# An antibody Fv against an HPr domain-containing protein

The starting design is an antibody Fv that settles into no reliable position on its target, an HPr domain-containing protein from Gammaproteobacteria. Every structure here is computed, and every binding outcome is judged from those models rather than measured.

Target: MLERDLQITHPLGLHAQASAKVVQTLTPFACQAFLMAKGREVNAKSIMGVMLLAAGPGTTVRARIDGDDEELAMAALVALFEKGF

Starting design: VH: DVQLQESGPSLVKPSQTLSLTCSVTGDSIAEGFWSWIRKFPGNRLEYMGYVADFDITFYNPSLKSRISITRDTSKNQYYLDLNSVTTEDTATYYCANLASDYWGQGTLVTVSA VL: DIVLTQSPATLSVTPGNSVSLSCRASQSISKFLHWYQQKSHESPRLLIKYARKRESGIPSRFRGRGRGTRFRLSINSVETEDFGMYFCQQSYDDPQTFGGGTKLEIK

The two are predicted to dock like this:
Amino acid sequence: MLERDLQITHPLGLHAQASAKVVQTLTPFACQAFLMAKGREVNAKSIMGVMLLAAGPGTTVRARIDGDDEELAMAALVALFEKGF
Amino acid sequence: DVQLQESGPSLVKPSQTLSLTCSVTGDSIAEGFWSWIRKFPGNRLEYMGYVADFDITFYNPSLKSRISITRDTSKNQYYLDLNSVTTEDTATYYCANLASDYWGQGTLVTVSA
Amino acid sequence: DIVLTQSPATLSVTPGNSVSLSCRASQSISKFLHWYQQKSHESPRLLIKYARKRESGIPSRFRGRGRGTRFRLSINSVETEDFGMYFCQQSYDDPQTFGGGTKLEIK
């Protein structure tokens, strides 16, 4: 199980297109993945879930990834946040 | 077992709209990333775009405003429309879901006067 | 767009010998490089995802390596069923892109 704090740098925040990109990135991995912000925890493989975080620019989002491929999945997610989606 | 099948015309005239259908059986298209990919003569592959949950789309910028990808979840089909085609759009067109490695068999579309 | 350059364009090999195919990216793509096989009159088939993870059902003679800008696909003891086209594909940045392919043919 891995956890990592991630920063949202995109000026529109975790908007619909960014949410779809998070899900597209994580869906090929077998592990469970969750995002946490604003006192909410959502399934990171659900576009609806990720959009419900409503995380704006500058928000710190905590990722929790658990499974056999958790390291590769976390690396993919970190790379996605670092390049701004 | 999941199957994807492309259908549509094999010949389209320049300046017309190329329209293709992907019919999906064995899985629902309501969720996931349902893509179009084409292979040009000479074996060059191009990722064209996708339609996903809530009709969220991505289009390759190389296709600009010429491309539209839509879906009908009640028919379990999704569609490609490519406007204002030229002979350079001659290719084998595939529907695909890359995350699951689902591919149709491909359909050759020739753009010729 | 991220350009993927595959070499060689054609690779002639006698069955039983081993080969190595190259894919170079125009910028770092970390491990977000995937390998596809496409035989004549067939759709592409995923072999290796994320540089080195074999897809289910892919024989162990296929092995991927690399990170960053330089990637290789090795096929140990090539079998007659392995002849065809091989493409690398990156999922690091949009639009996703493919390499120009390597044709593996019988010598």

Residues are numbered sequentially along each chain, not by an antibody scheme. Each trial is made on, and compared with, the best design so far, called the template.

## Trial 1: heavy-chain isoleucine 56 to leucine

Does this variant gain or lose affinity for the target?

Prediction: It gains a great deal and becomes the template.

The Fv now has a well-defined placement, with this CDR-H2 leucine against the target's Ala16. Leucine branches farther from the backbone than isoleucine, which may suit that small helical residue, though one contact hardly explains so large a change.

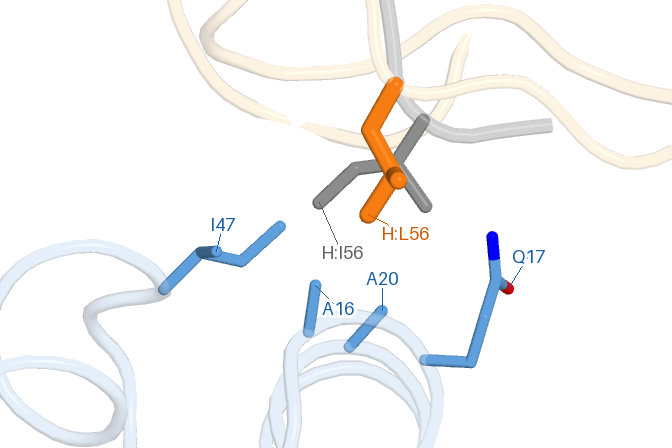
Heavy-chain isoleucine 56 to leucine, with the old side chain gray, the new one orange, and the target's Ala16, Gln17, Ala20 and Ile47 blue. The close-ups each come from a single predicted structure, whose polar contacts are dashed; the text counts only contacts that most of the models share.

## Trial 2: heavy-chain serine 100 to glutamine

Is this mutation affinity-enhancing, affinity-reducing or affinity-neutral?

Prediction: Affinity-reducing, so the template stays.

The CDR-H3 serine has no consistent contact with the target, and the longer glutamine only grazes the target's Thr27. That marginal touch does not explain the loss.

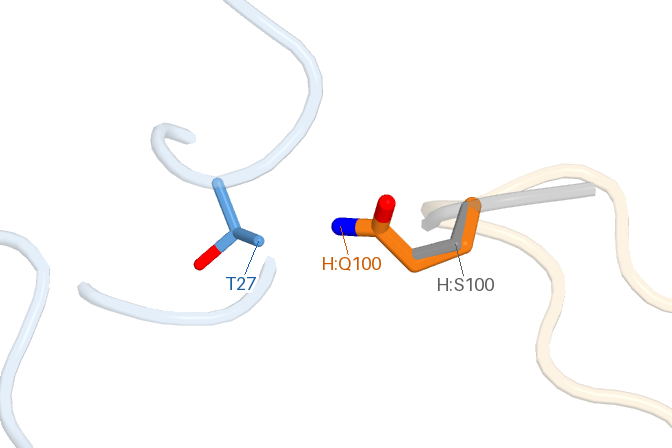
Heavy-chain serine 100 to glutamine, shown with the target's Thr27.

## Trial 3: heavy-chain alanine 99 to proline

Will the target be bound less tightly after this mutation?

Prediction: Yes, far less tightly, and we keep alanine.

In CDR-H3, the alanine rests against the target's Thr27 and Pro28. With proline, the model cannot place the Fv reliably. Proline restricts the backbone and removes its amide hydrogen, so it may distort this short loop.

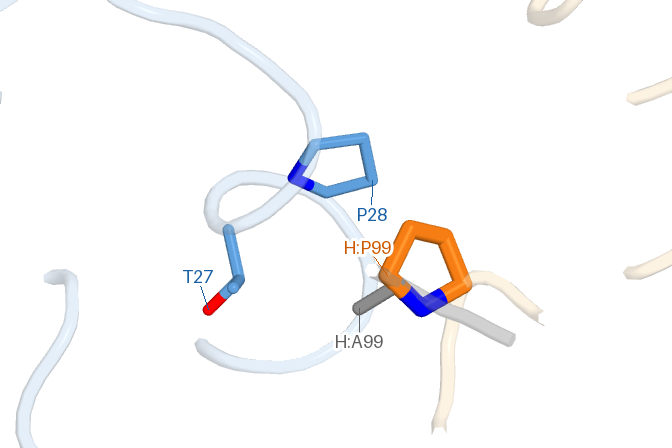
Heavy-chain alanine 99 to proline, shown with the target's Thr27 and Pro28.

## Trial 4: heavy-chain leucine 56 to methionine

Does this variant improve binding to the target?

Prediction: No, binding is about the same, and leucine stays.

Leucine sits against the target's Ala16, whereas methionine brushes its Ala16, Ala20 and Ile47. A flexible hydrophobic chain apparently trades one firm contact for a lighter, wider spread.

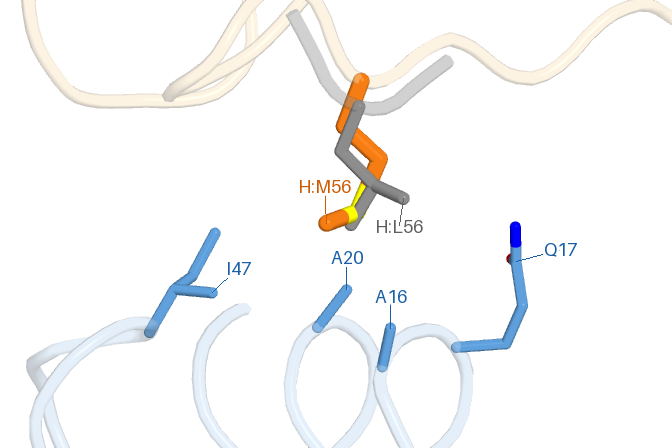
Heavy-chain leucine 56 to methionine, shown with the target's Ala16, Gln17, Ala20 and Ile47.

## Trial 5: heavy-chain alanine 52 to phenylalanine

Does affinity rise or fall with this mutation?

Prediction: It falls steeply, and the template is unchanged.

The CDR-H2 alanine only just reaches the target's Ile47, which might suggest a gap to fill. Yet with phenylalanine the complex has no dependable arrangement. There is probably too little room for a ring.

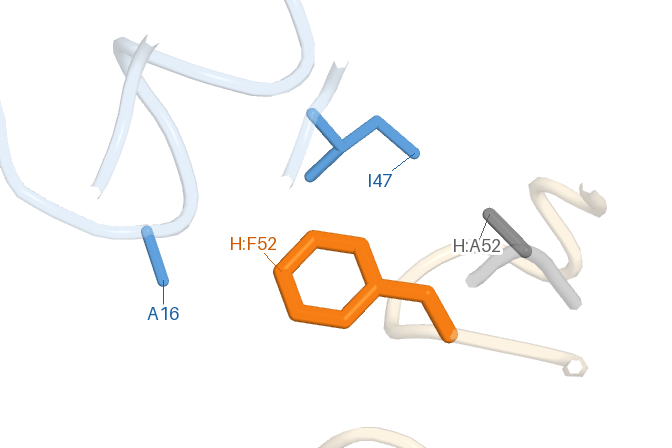
Heavy-chain alanine 52 to phenylalanine, shown with the target's Ala16 and Ile47.

## Trial 6: heavy-chain phenylalanine 33 to methionine

How would you class this mutation: affinity-enhancing, affinity-reducing or affinity-neutral?

Prediction: Strongly affinity-reducing, so phenylalanine stays.

This CDR-H1 ring lies across the target's Ala20, Val23, Gln24 and Ile47. With methionine, the Fv's placement becomes uncertain. Both residues are hydrophobic, so the ring's broad, rigid shape is likely what this patch needs.

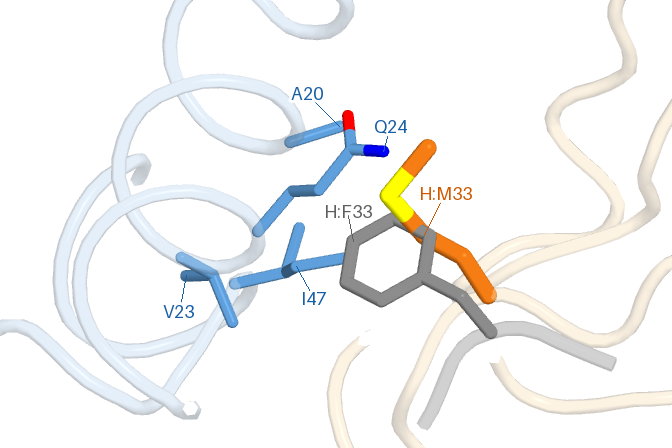
Heavy-chain phenylalanine 33 to methionine, shown with the target's Ala20, Val23, Gln24 and Ile47.

## Trial 7: heavy-chain aspartate 53 to lysine

Will this variant hold the target less tightly?

Prediction: Yes, much less tightly, and we keep aspartate.

The CDR-H2 aspartate leans on the target's Ile47, while the lysine variant finds no convincing binding position. The mutation reverses the charge and lengthens the side chain. Either could matter, although aspartate shows no salt bridge to the target.

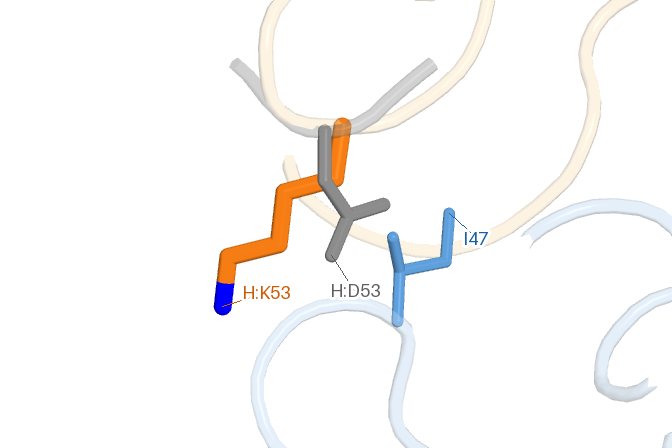
Heavy-chain aspartate 53 to lysine, shown with the target's Ile47.

## Trial 8: heavy-chain phenylalanine 54 to isoleucine and light-chain phenylalanine 32 to valine

Do these mutations together improve binding?

Prediction: Yes, an improvement, and both enter the template.

In CDR-H2, phenylalanine lies against the target's Ile47 and Met48, and isoleucine meets its Met51 instead. In CDR-L1, the ring covers the target's Ala76 and Ala79, while valine makes no lasting contact. A better hydrophobic fit at the target's Met51 could outweigh that loss, but this trial cannot separate the two mutations.

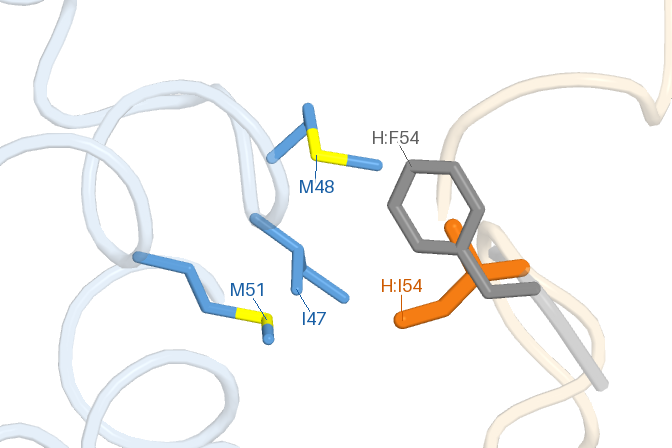
Heavy-chain phenylalanine 54 to isoleucine, shown with the target's Ile47, Met48 and Met51.

## Trial 9: light-chain lysine 31 to leucine

Does this variant gain or lose affinity?

Prediction: It gains affinity and becomes the template.

The CDR-L1 lysine has no regular partner on the target, whereas leucine nestles against the target's Leu72. The gain plausibly comes from covering a nonpolar stretch of helix that offers little to a charged group.

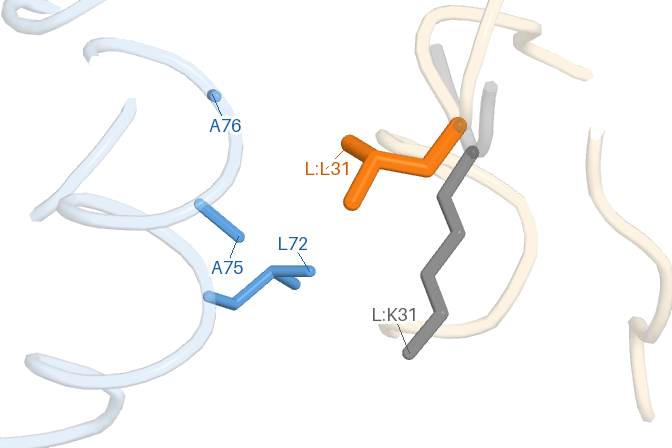
Light-chain lysine 31 to leucine, shown with the target's Leu72, Ala75 and Ala76.

## Trial 10: heavy-chain serine 100 to glutamine

On the present template, is this mutation affinity-enhancing, affinity-reducing or affinity-neutral?

Prediction: About affinity-neutral, so serine stays.

Again serine has no stable contact and glutamine skims the target's Thr27. The same mutation gives a predicted loss in trial 2, so its effect seems to depend on the rest of the design, for reasons the contacts do not reveal.

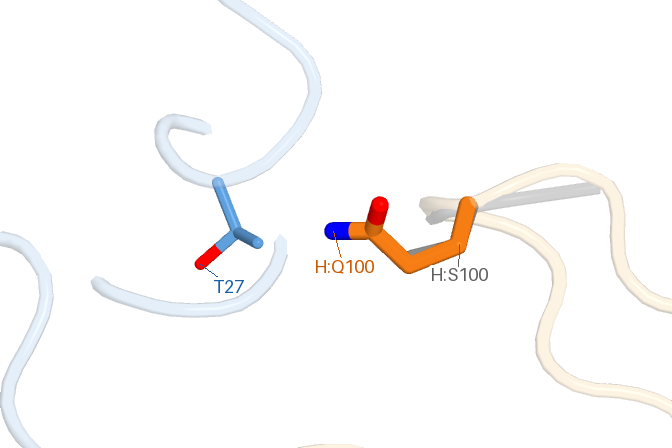
Heavy-chain serine 100 to glutamine, shown with the target's Thr27.

## Trial 11: light-chain lysine 49 to tryptophan

Will the target be bound less tightly after this mutation?

Prediction: Yes, less tightly, and we keep lysine.

This framework lysine hydrogen-bonds to the backbone of the target's Pro28. Tryptophan gives that up to lie against the target's Pro28 and Phe29. Heavy-chain Ala99 also loses the target's Pro28, light-chain Tyr50 its hydrogen bond to the target's Thr25 backbone, and light-chain Lys53 its salt bridge with the target's Asp68. The bulky ring seems to displace its neighbours.

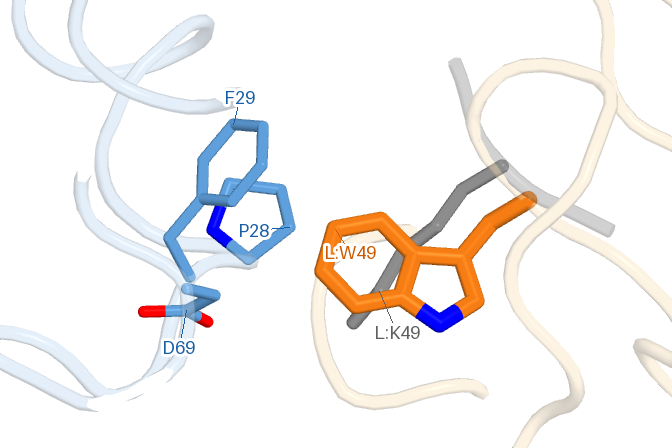
Light-chain lysine 49 to tryptophan, shown with the target's Pro28, Phe29 and Asp69.

## Trial 12: light-chain tyrosine 50 to phenylalanine and light-chain tyrosine 92 to histidine

Does this pair of mutations improve binding?

Prediction: No, it is a large regression, and neither is kept.

In CDR-L2, phenylalanine preserves tyrosine's packing on the target's Phe29, Leu72 and Ala76 and adds its Pro28, but loses the hydrogen bond to the target's Thr25 backbone. In CDR-L3, histidine keeps both the packing and the backbone hydrogen bond with the target's Lys83.

Elsewhere, heavy-chain Thr57 loses a backbone hydrogen bond to the target's Gln17, and light-chain Lys53 its salt bridge with the target's Asp68. The missing hydroxyl at light-chain position 50 is a reasonable suspect, but neither mutation is tested alone.

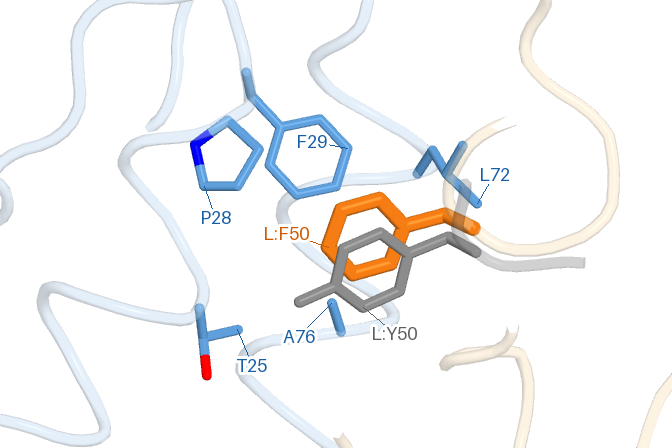
Light-chain tyrosine 50 to phenylalanine, shown with the target's Thr25, Pro28, Phe29, Leu72 and Ala76.

## Trial 13: light-chain tyrosine 92 to phenylalanine

Does affinity rise or fall here?

Prediction: Neither; it is essentially unchanged, and tyrosine stays.

Phenylalanine retains the packing and backbone hydrogen bond with the target's Lys83, and also meets its Ala79. This hydroxyl therefore looks dispensable, as we might expect when the hydrogen bond comes from the binder's backbone.

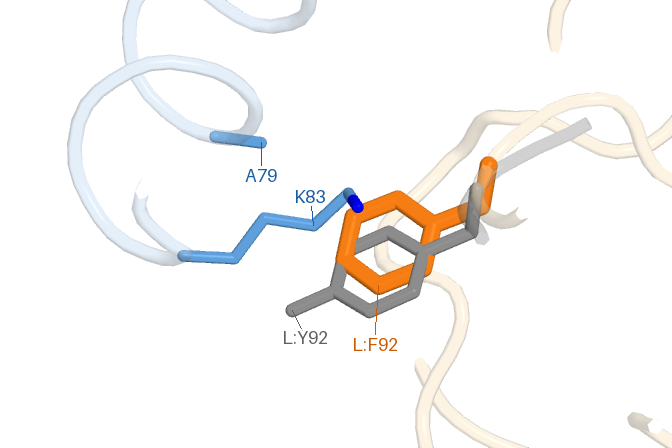
Light-chain tyrosine 92 to phenylalanine, shown with the target's Ala79 and Lys83.

## Trial 14: heavy-chain aspartate 53 to asparagine

Would you call this mutation affinity-enhancing, affinity-reducing or affinity-neutral?

Prediction: Affinity-reducing, so aspartate stays.

Both residues rest on the target's Ile47, and heavy-chain Tyr50 even gains packing against the target's Gln24, so the contacts do not account for the loss. Asparagine is about aspartate's size but uncharged. Taken with the lysine result, this suggests that the negative charge matters.

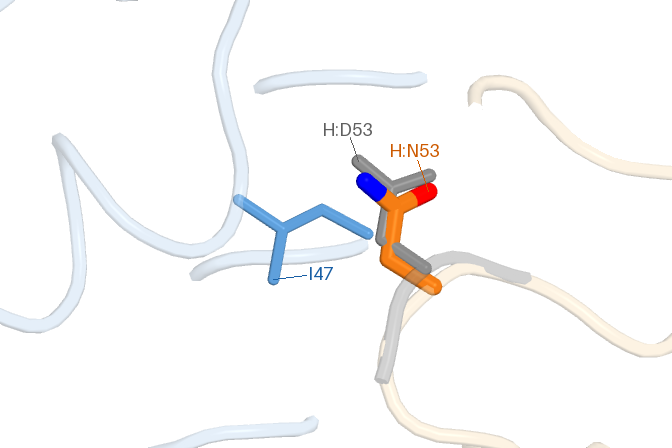
Heavy-chain aspartate 53 to asparagine, shown with the target's Ile47.

## Trial 15: light-chain aspartate 94 to tyrosine

Will this variant hold the target less tightly?

Prediction: No, about equally tightly, and the template stands.

The CDR-L3 aspartate forms a salt bridge with the target's Lys21. Tyrosine instead lies along that lysine and hydrogen-bonds to the target's Gln24. Meanwhile, heavy-chain Tyr50 gains a hydrogen bond to the target's Gln17, and light-chain Lys53 loses its salt bridge with the target's Asp68. The gains and losses appear to cancel.

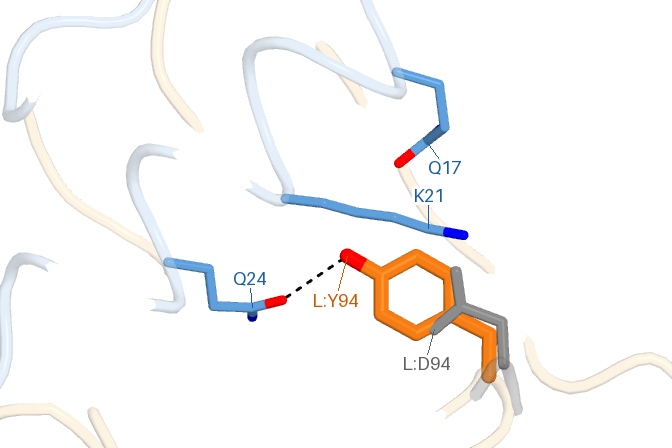
Light-chain aspartate 94 to tyrosine, shown with the target's Gln17, Lys21 and Gln24.

## Trial 16: light-chain valine 32 to phenylalanine

Does restoring the starting residue improve binding?

Prediction: Yes, an improvement, and this becomes the template.

Valine makes no sustained contact, but the ring reaches the target's Thr25, Ala76 and Ala79. Light-chain Tyr50 also gains packing on the target's Thr25 and Pro28. Small helical residues probably leave room that a large ring can fill. This suggests that trial 8 owes its predicted gain to heavy-chain Ile54, although the template has changed in between.

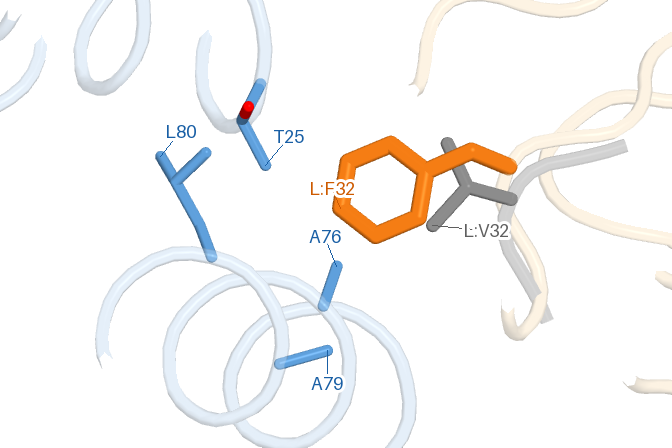
Light-chain valine 32 to phenylalanine, shown with the target's Thr25, Ala76, Ala79 and Leu80.

## Trial 17: heavy-chain tyrosine 50 to phenylalanine

Does this variant gain or lose affinity?

Prediction: Neither; affinity is about the same, and tyrosine stays.

This CDR-H2 tyrosine lightly touches the target's Ala20 and Gln24, and phenylalanine brushes only the latter. With no hydrogen bond to the target at stake in this template, the hydroxyl seems to contribute little.

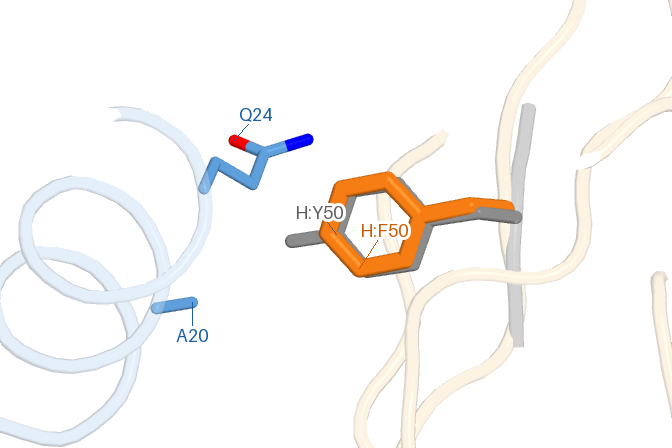
Heavy-chain tyrosine 50 to phenylalanine, shown with the target's Ala20 and Gln24.

## Trial 18: light-chain serine 91 to threonine

Is this mutation affinity-enhancing, affinity-reducing or affinity-neutral?

Prediction: Roughly affinity-neutral, so serine stays.

The backbone of this CDR-L3 serine hydrogen-bonds to the target's Lys21, which threonine only grazes. That bond may add little, perhaps because water competes for the same groups.

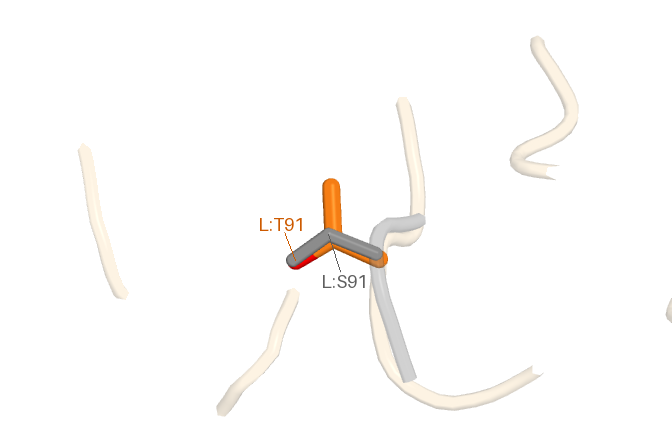
Light-chain serine 91 to threonine, with no target residue close enough to be drawn.

## The resulting design

The best design overall comes from trial 16: VH: DVQLQESGPSLVKPSQTLSLTCSVTGDSIAEGFWSWIRKFPGNRLEYMGYVADIDLTFYNPSLKSRISITRDTSKNQYYLDLNSVTTEDTATYYCANLASDYWGQGTLVTVSA VL: DIVLTQSPATLSVTPGNSVSLSCRASQSISLFLHWYQQKSHESPRLLIKYARKRESGIPSRFRGRGRGTRFRLSINSVETEDFGMYFCQQSYDDPQTFGGGTKLEIK

It differs from the start by heavy-chain isoleucine 56 to leucine, heavy-chain phenylalanine 54 to isoleucine and light-chain lysine 31 to leucine. It is predicted to bind far better, and its interface is modelled with confidence.

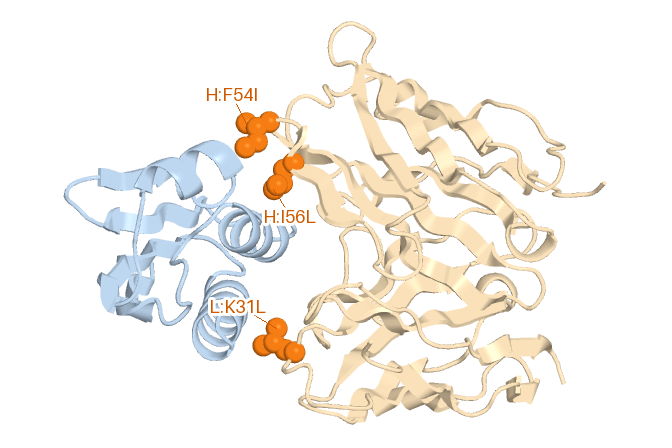
The whole final complex, with the target pale blue, the binder pale orange and side chains that differ from the start as orange spheres.

## What does this target want from a binder?

The predictions favor well-fitted hydrophobic side chains on the target's helices. Heavy-chain Phe33 supplies a ring across the target's Ala20, Val23, Gln24 and Ile47. Heavy-chain position 56 takes leucine or methionine beside the target's Ala16, and heavy-chain Ile54 meets the target's Met51. Light-chain Leu31 covers the target's Leu72, Ala75 and Ala76, while light-chain Phe32 spans its Thr25, Ala76 and Ala79.

Among polar residues, they favor aspartate at heavy-chain position 53, light-chain Lys49 bonded to the target's Pro28 backbone and, less certainly, light-chain Tyr50 bonded to its Thr25 backbone. The target's Lys83 meets light-chain Tyr92, where phenylalanine serves equally well, and forms a salt bridge with light-chain Asp93, which is untested. The target's Lys21 accepts aspartate or tyrosine at light-chain position 94.

The predictions argue against bulky rings at heavy-chain position 52 or light-chain position 49, proline in place of heavy-chain Ala99, removing the ring of heavy-chain Phe33 or light-chain Phe32, and neutralising or reversing the charge of heavy-chain Asp53.